Q: The target is dihydroneopterin aldolase from Azospirillaceae: MNDQNLRILIKQVAVDLPLGVPPAATPCLFSLTLETDITGPFLGDTDDLHITIDYSRIVRHILQVLPGQGPFADAATVAEAVLVYVTAFDERITGQHLWMQAGHLELERNWRRGT

The binder is a nanobody that starts as: DVQLVESGGGLVQAGGSLRLSCAASGFTFSRYNMYWGRQAPGKGREWVSGIHHTGIIEAYASSVKGRFTISRDNAKNTLYLQMNNLKPEDTALYYCVKDKDENSISIGSPGGDSYWGQGTQVTVSS

Predicted structure:
């Protein structure tokens, strides 16, 4: 009970992205589950921020940066861009599940550190 | 004055579900990350879940993997915890927790100066 890892869910981040050939503004949705190796007592008696990851930066990247990295050939190319970003975001992220919708297309990707 | 009033606890059989609510007042609810904590008999306090002030980002302890869902309604100043597939080890006093500072960068764990409510008892029979 005391050695629990944090799991982070980022839910249904919506953004239009330039997809396809020729590129068209395509509504996309993203949900991410992040596994971390962050553990520690939930004691309420520490002001230590060492267990924090600023997940709002991931949301802002998807909303504000990702569109400028386009145009994207397809949904899979978008998914790879997100996976690469999140993998590099913080070394304490040990696993990632990405769910994505682009128009009517859905896809999922999984990543784990150390493989 | 900050007030956090938890409700929705009770006695339930293993495998059952409960939904906890926390009515918040005395601060601008929509500016603060919020948390659920719990304390089992004879144990220390345990963080259960946190939610970003916008509601887009949620965090969970691994022990509640896929069974608990945190949510908030900023229009109603209310925090929720949906608890499914309850187990005897979920038996605890459950607390609503307000983060100390608005616009905090983390939802992983509340700081030592965070405000805790009085709690609502959840008892899961085997």
């Amino acid at each position: 009970m005391n050695d629990q890892n944090l799991r982070i869910l980022i839910k249904q981040v919506a953004v239009d992205l330039p997809l396809g050939v020729p590129p068209a503004a395509t509504p996309c949705l993203f949900s991410l589950t992040l596994e971390t190796d962050i553990t520690g007592p939930f004691l309420g008696d520490t002001d230590d921020l060492h267990i924090t990851i600023d997940y709002s930066r991931i949301v802002r990247h998807i909303l504000q940066v990702l569109p400028g990295q386009g145009p994207f050939a397809d949904a899979a190319t978008v998914a790879e861009a997100v996976l690469v970003y999140v993998t590099a975001f913080d070394e304490r992220i040990t696993g990632q599940h990405l769910w994505m919708q682009a128009g009517h297309l859905e896809l999922e990707r999984n990543w784990r550190r150390g493989t | 004055d900050v007030q956090l009033v938890e409700s929705g606890g009770g006695l339930v059989q293993a495998g059952g579900s409960l939904r906890l609510s926390c009515a918040a007042s005395g601060f601008t609810f929509s500016r603060y990350n919020m948390y659920w904590g719990r304390q089992a008999p004879g144990k220390g306090r345990e963080w259960v879940s946190g939610i970003h002030h916008t509601g887009i980002i949620e965090a969970y302890a691994s022990s509640v993997k896929g069974r608990f869902t945190i949510s908030r309604d900023n229009a109603k100043n209310t925090l929720y915890l949906q608890m499914n597939n309850l187990k005897p080890e979920d038996t605890a006093l459950y607390y609503c927790v307000k983060d100390k500072d608005e616009n905090s960068i983390s939802i992983g764990s509340p700081g030592g100066d965070s405000y805790w409510g009085q709690g609502t008892q959840v008892t899961v029979s085997s």

Where do they meet?

A: Binder residues I56, E58, Y60 and S62 form backbone hydrogen bonds along a target strand, at K11, L9, R7 and N5. Binder E58 also makes a salt bridge with target K11, while I57 rests against target I10 and helix residues Y55 and V59. In CDR3, I105 and I107 lie against target D54 and Y55. Numbering is sequential along each chain, with no antibody scheme. Every structure and effect on binding here is a computational prediction, not a measurement.

Q: What does I56S+E58D do to the binder?

A: It is predicted to bind worse, and the starting design stays. Both CDR2 positions pair with the target strand beforehand, but the mutant has no reliable placement, so neither shorter side chain can be singled out.

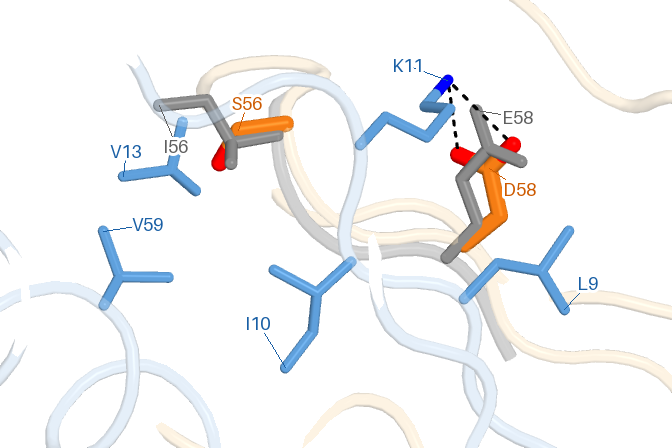
E58D and I56S near target L9 and K11, with old side chains gray, new ones orange and target residues blue. Here and below, any dashes link polar atoms that lie close in one sampled model; the discussion ignores those that don't recur across predictions.

Q: What about E102P+I105P+I107S+D113F?

A: This mutant comes out ahead in the prediction and becomes the running best. Binder P105 keeps the contact with target D54, S107 only grazes target Y55, and positions 102 and 113 make no lasting contact before or after. The contacts don't explain the gain, though prolines may stiffen CDR3.

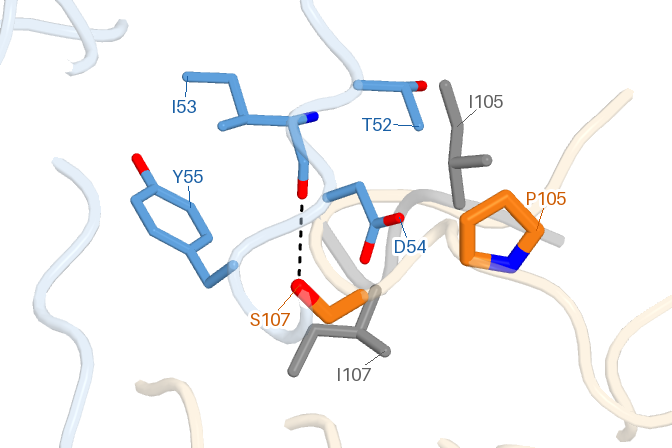
I105P and I107S beside target D54 and Y55.

Q: How does I56D+E58D+A59W+S107I fare?

A: It is predicted to bind far worse, and no dependable complex emerges. Binder A59 lightly touches target L6, R7 and I8, where tryptophan may not fit. The mutant also puts a charge at 56, shortens 58 and restores isoleucine near target Y55, so the cause is unresolved.

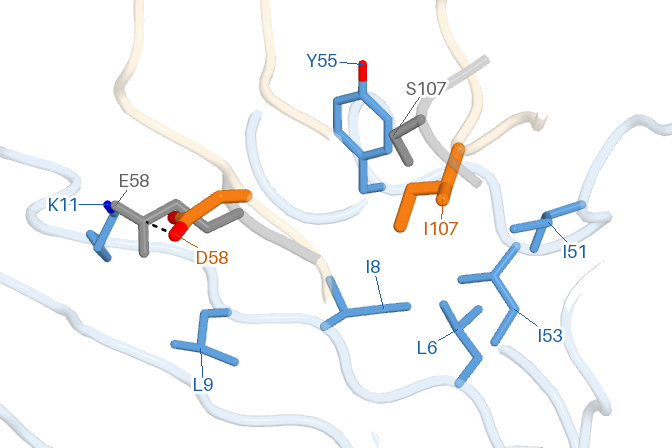
S107I and E58D with target L9, K11 and Y55.

Q: And E58D+P105L+P110Y+G112S?

A: It is inferior by the score. Binder D58 keeps the backbone bond and salt bridge, while two previously uninvolved positions engage: Y110 lies against target L49 and T52, and S112 hydrogen-bonds to target D47. Binder L105, however, leaves target D54 and only brushes R60. That loss may outweigh the additions.

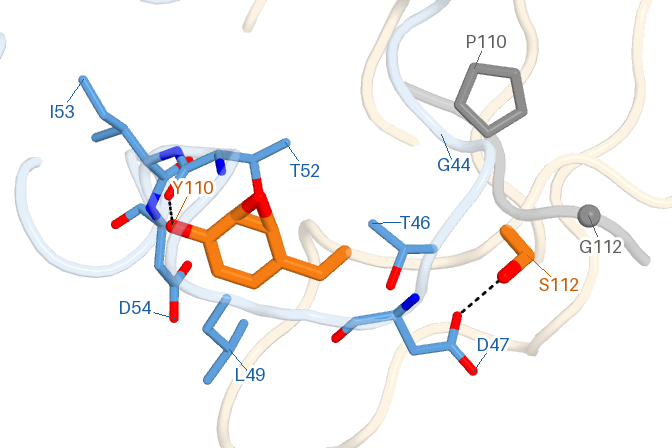
P110Y and G112S near target D47, L49 and T52, with the old binder overlaid on the new pose.

Q: What comes of I57V+E58K+P105F+S107G?

A: The set is expected to hurt badly, and the binding mode becomes uncertain. Lysine at binder 58 would face target K11 with a like charge, and valine at 57 would offer less to target I10, Y55 and V59. Either could matter, as could the CDR3 changes near target D54 and Y55.

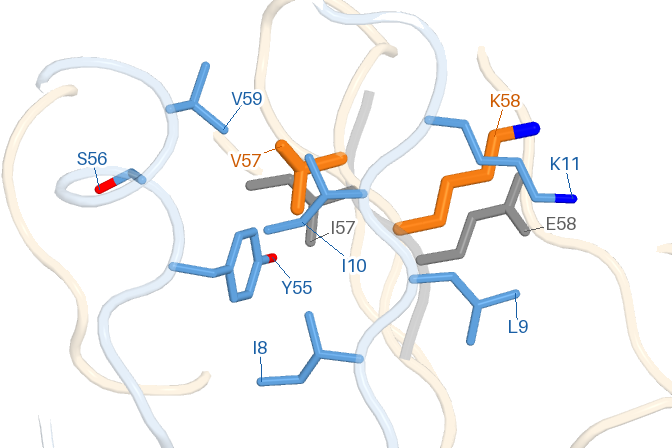
I57V and E58K with target I10, K11, Y55 and V59.

Q: How about A59G+P105L+S109R+G111A?

A: It falls far behind in the prediction, without a credible pose. Of these binder residues, only P105 has a firm contact to lose, with target D54. Glycine at 59 may also loosen the segment that pairs with the target strand.

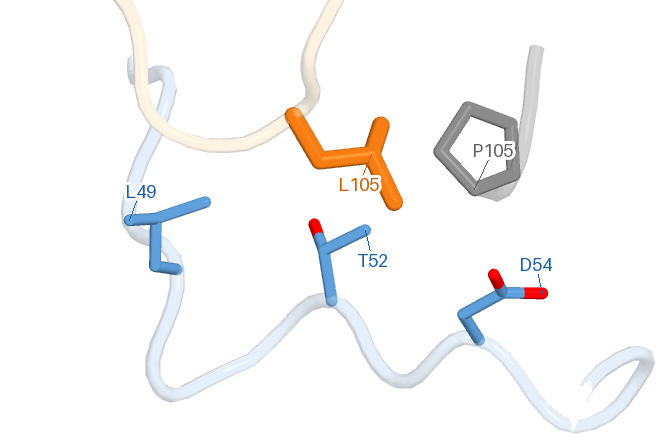
P105L near target L49, T52 and D54, overlaid on the earlier pose.

Q: What happens with I56G+E58D+K100Q+G108M?

A: This is predicted to be very damaging, leaving no trustworthy arrangement. Binder K100 and G108 have no regular target contact beforehand, so suspicion falls on CDR2. Glycine can still make the backbone bond to target K11, but it is poor at holding a strand shape.

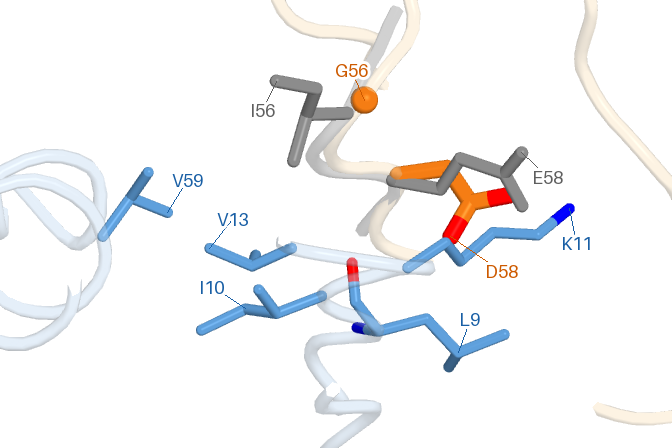
E58D and I56G near target L9 and K11, overlaid on the earlier pose.

Q: And I56M+A59Q+K100Y?

A: It is far inferior by the score, and its placement is unreliable even with binder E58 intact. Methionine lacks isoleucine's strand-favoring branch, and glutamine adds polar bulk near target L6, R7 and I8. Both are plausible causes, and neither is isolated.

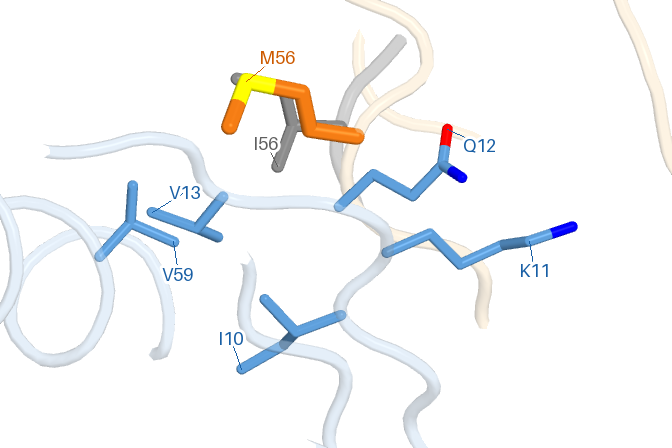
I56M beside target K11, V13 and V59.

Q: What does I56F+G108A+S109R do?

A: It is predicted to bind worse. Binder F56 keeps the backbone bond to target K11 and adds hydrophobic contact with V13 and V59. Binder R109 goes from skimming target I51 to resting on it and F42, and A108 gains faint contacts. These additions don't explain the decline, although arginine may be a poor match for such nonpolar neighbors.

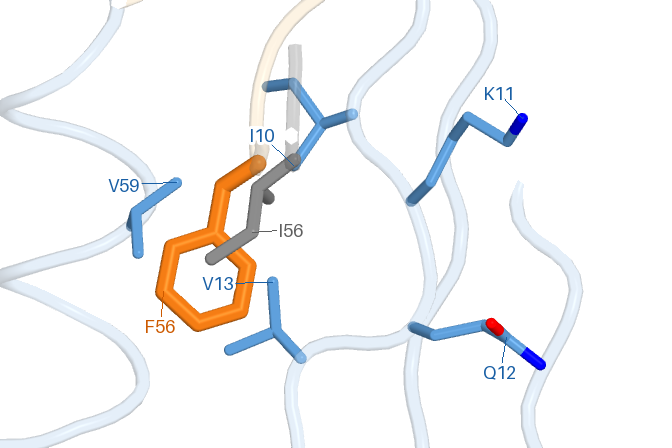
I56F with target K11, V13 and V59.

Q: Where does E58D+S109N+G111A land?

A: It comes out behind in the prediction. Binder D58 retains glutamate's contacts with target L9 and K11, N109 makes only glancing contacts, and A111 newly meets target H50. Aspartate's shorter reach might strain the salt bridge, but the contacts show no clear cause.

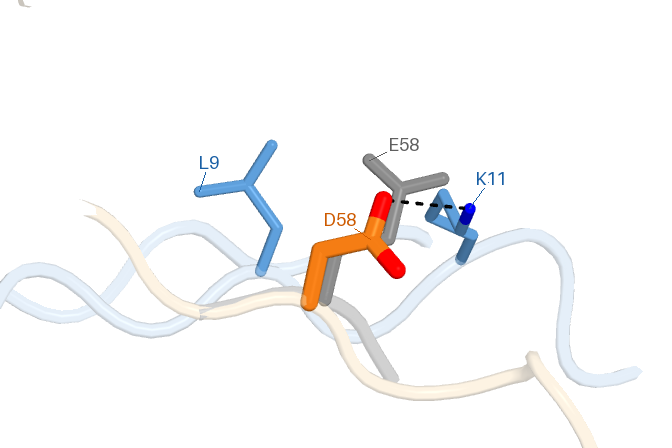
E58D beside target L9 and K11.

Q: What about E58G+S107R+S109F?

A: The combination is expected to hurt greatly, and no convincing complex forms. Glycine at binder 58 has no side chain to pair with target K11. Meanwhile, large residues replace two serines that only graze target Y55 and I51, which may crowd the loop.

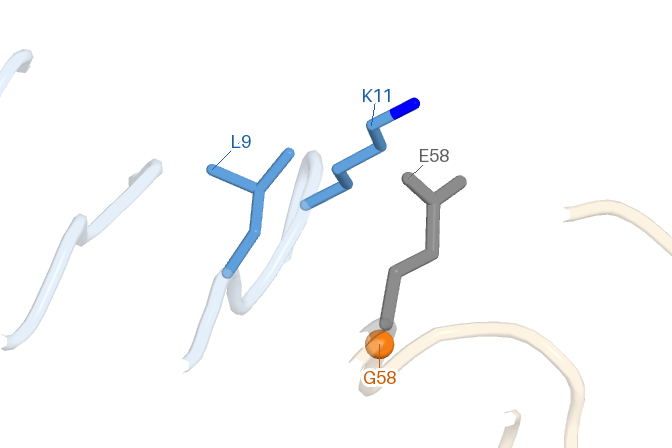
E58G beside target L9 and K11.

Q: How does I56V+E58D+K100R do?

A: It is predicted to bind much worse, with no settled pose. Each change is chemically conservative, and binder K100 has no stable contact to lose. Trimming two residues that both meet target K11 may be too much, but that is an inference.

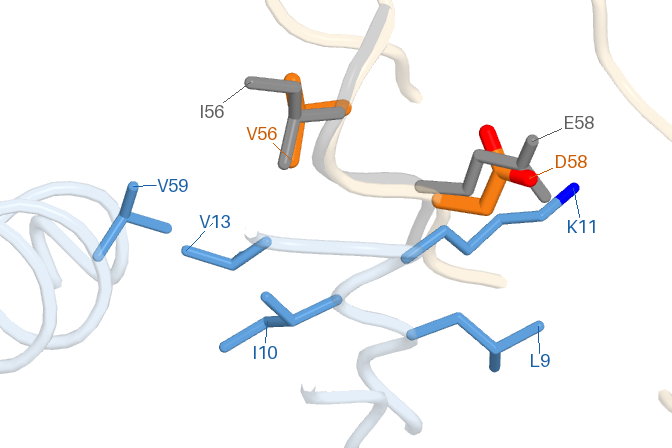
E58D and I56V near target L9 and K11, overlaid on the earlier pose.

Q: And G108F+S109G+G112A?

A: This mutant is predicted to be advantageous and becomes the running best. Binder 108 goes from no consistent contact to resting a phenyl ring on target Y55, while G109 and A112 just brush target P41 and G44. The pose shifts: binder S106 gains a hydrogen bond to the backbone of target S56, and binder S62 loses its packing against target N5. The aromatic pairing is an appealing explanation, but the three changes come together.

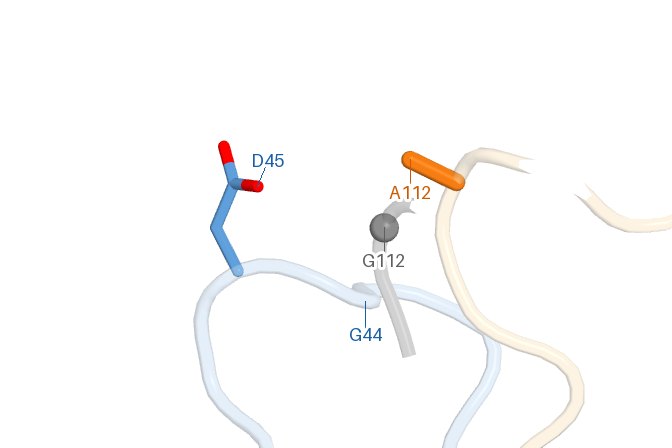
G112A near target G44 and D45.

Q: What follows from I56P+I57F+S106D+G111A?

A: It ends up far behind in the prediction, with no believable placement. Proline has no backbone NH and tends to break strands, so it may disrupt pairing at target K11. Phenylalanine may overfill binder I57's place against the target helix, and aspartate at 106 may upset the bond to target S56.

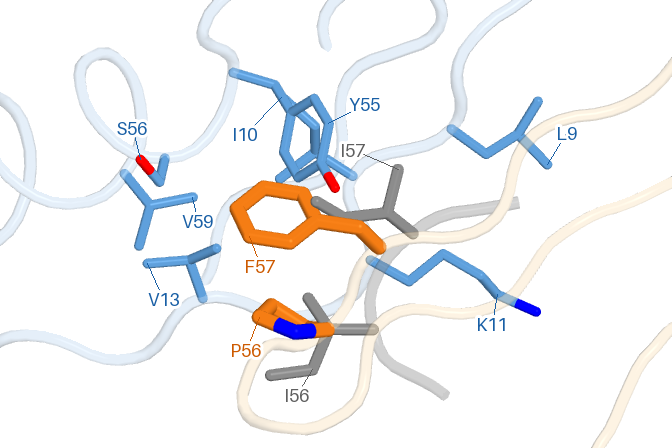
I57F and I56P with target I10, K11, Y55 and V59.

Q: How does S106K+S107P fare?

A: It is expected to hurt. Binder K106 gives up the hydrogen bond to target S56 and merely grazes target I53, while P107 loses serine's light touch on I53. Binder S62 settles against target N5 again, apparently without making up for the lost bond.

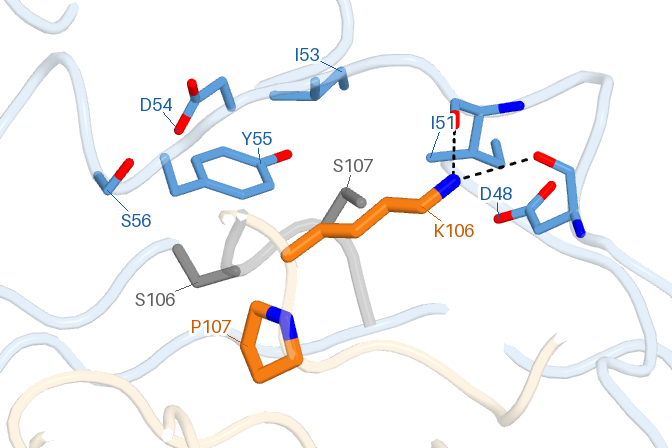
S106K and S107P near target I53, D54 and S56.

Q: What about H52S+S106T?

A: It is superior by the score and becomes the running best. In place of serine's bond to target S56, binder T106 bonds through its backbone to target D54 and Y55 and rests against S56. Binder S62 also regains its packing on target N5. Threonine's branch may steady the loop at the helix. Binder 52 has no persistent contact either way, though an indirect contribution is possible.

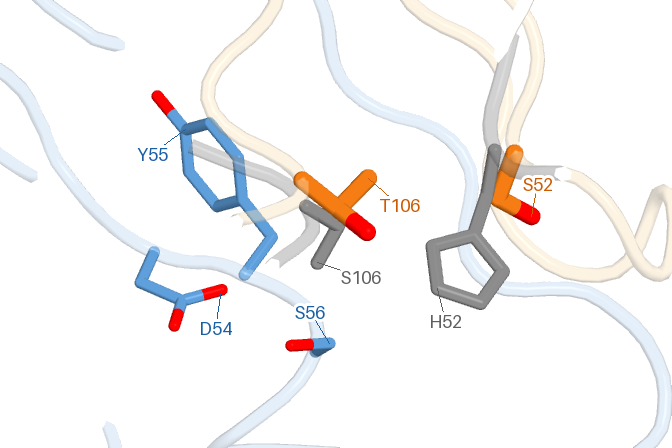
S106T and H52S with target D54, Y55 and S56.

Q: Which design is best overall?

A: This last one, which carries H52S+E102P+I105P+S106T+I107S+G108F+S109G+G112A+D113F. It has a confidently modelled interface and is predicted to bind far better than the start.

Its sequence is: DVQLVESGGGLVQAGGSLRLSCAASGFTFSRYNMYWGRQAPGKGREWVSGISHTGIIEAYASSVKGRFTISRDNAKNTLYLQMNNLKPEDTALYYCVKDKDPNSPTSFGPGAFSYWGQGTQVTVSS

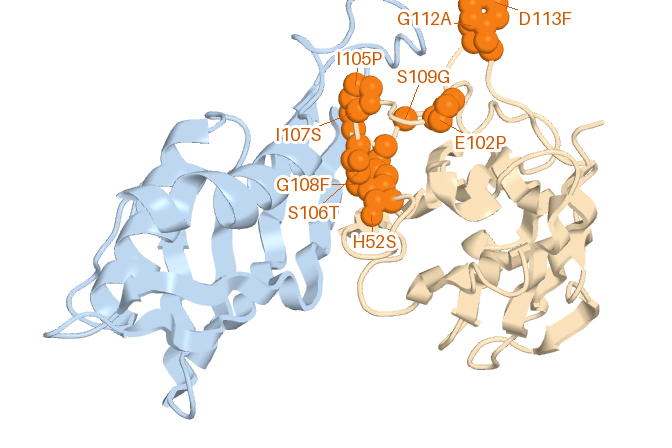
The final complex, with the target pale blue, the binder pale orange and side chains that differ from the start as orange spheres.

Q: What does this target want from a binder?

A: The predictions favor backbone pairing along target N5 to K11, supplied by binder I56, E58, Y60 and S62. They favor glutamate at 58 opposite target K11, branched hydrophobic residues at 56 and 57, and a small alanine at 59. In the binder's framework, W47 covers target L6 and K65 forms a salt bridge with target E35, though neither is varied.

Around the target helix, they favor a compact proline at binder 105 against target L49 and D54, threonine at 106 along target D54 to S56, and an aromatic ring at 108 on target Y55.

They disfavor altering binder 56 to 59, even conservatively, and placing a charge at 106 or a bulky residue at 109. Every such mutant is predicted to bind worse, although each carries several changes, so the individual preferences remain inferences. Extra contacts alone do not ensure better predicted binding.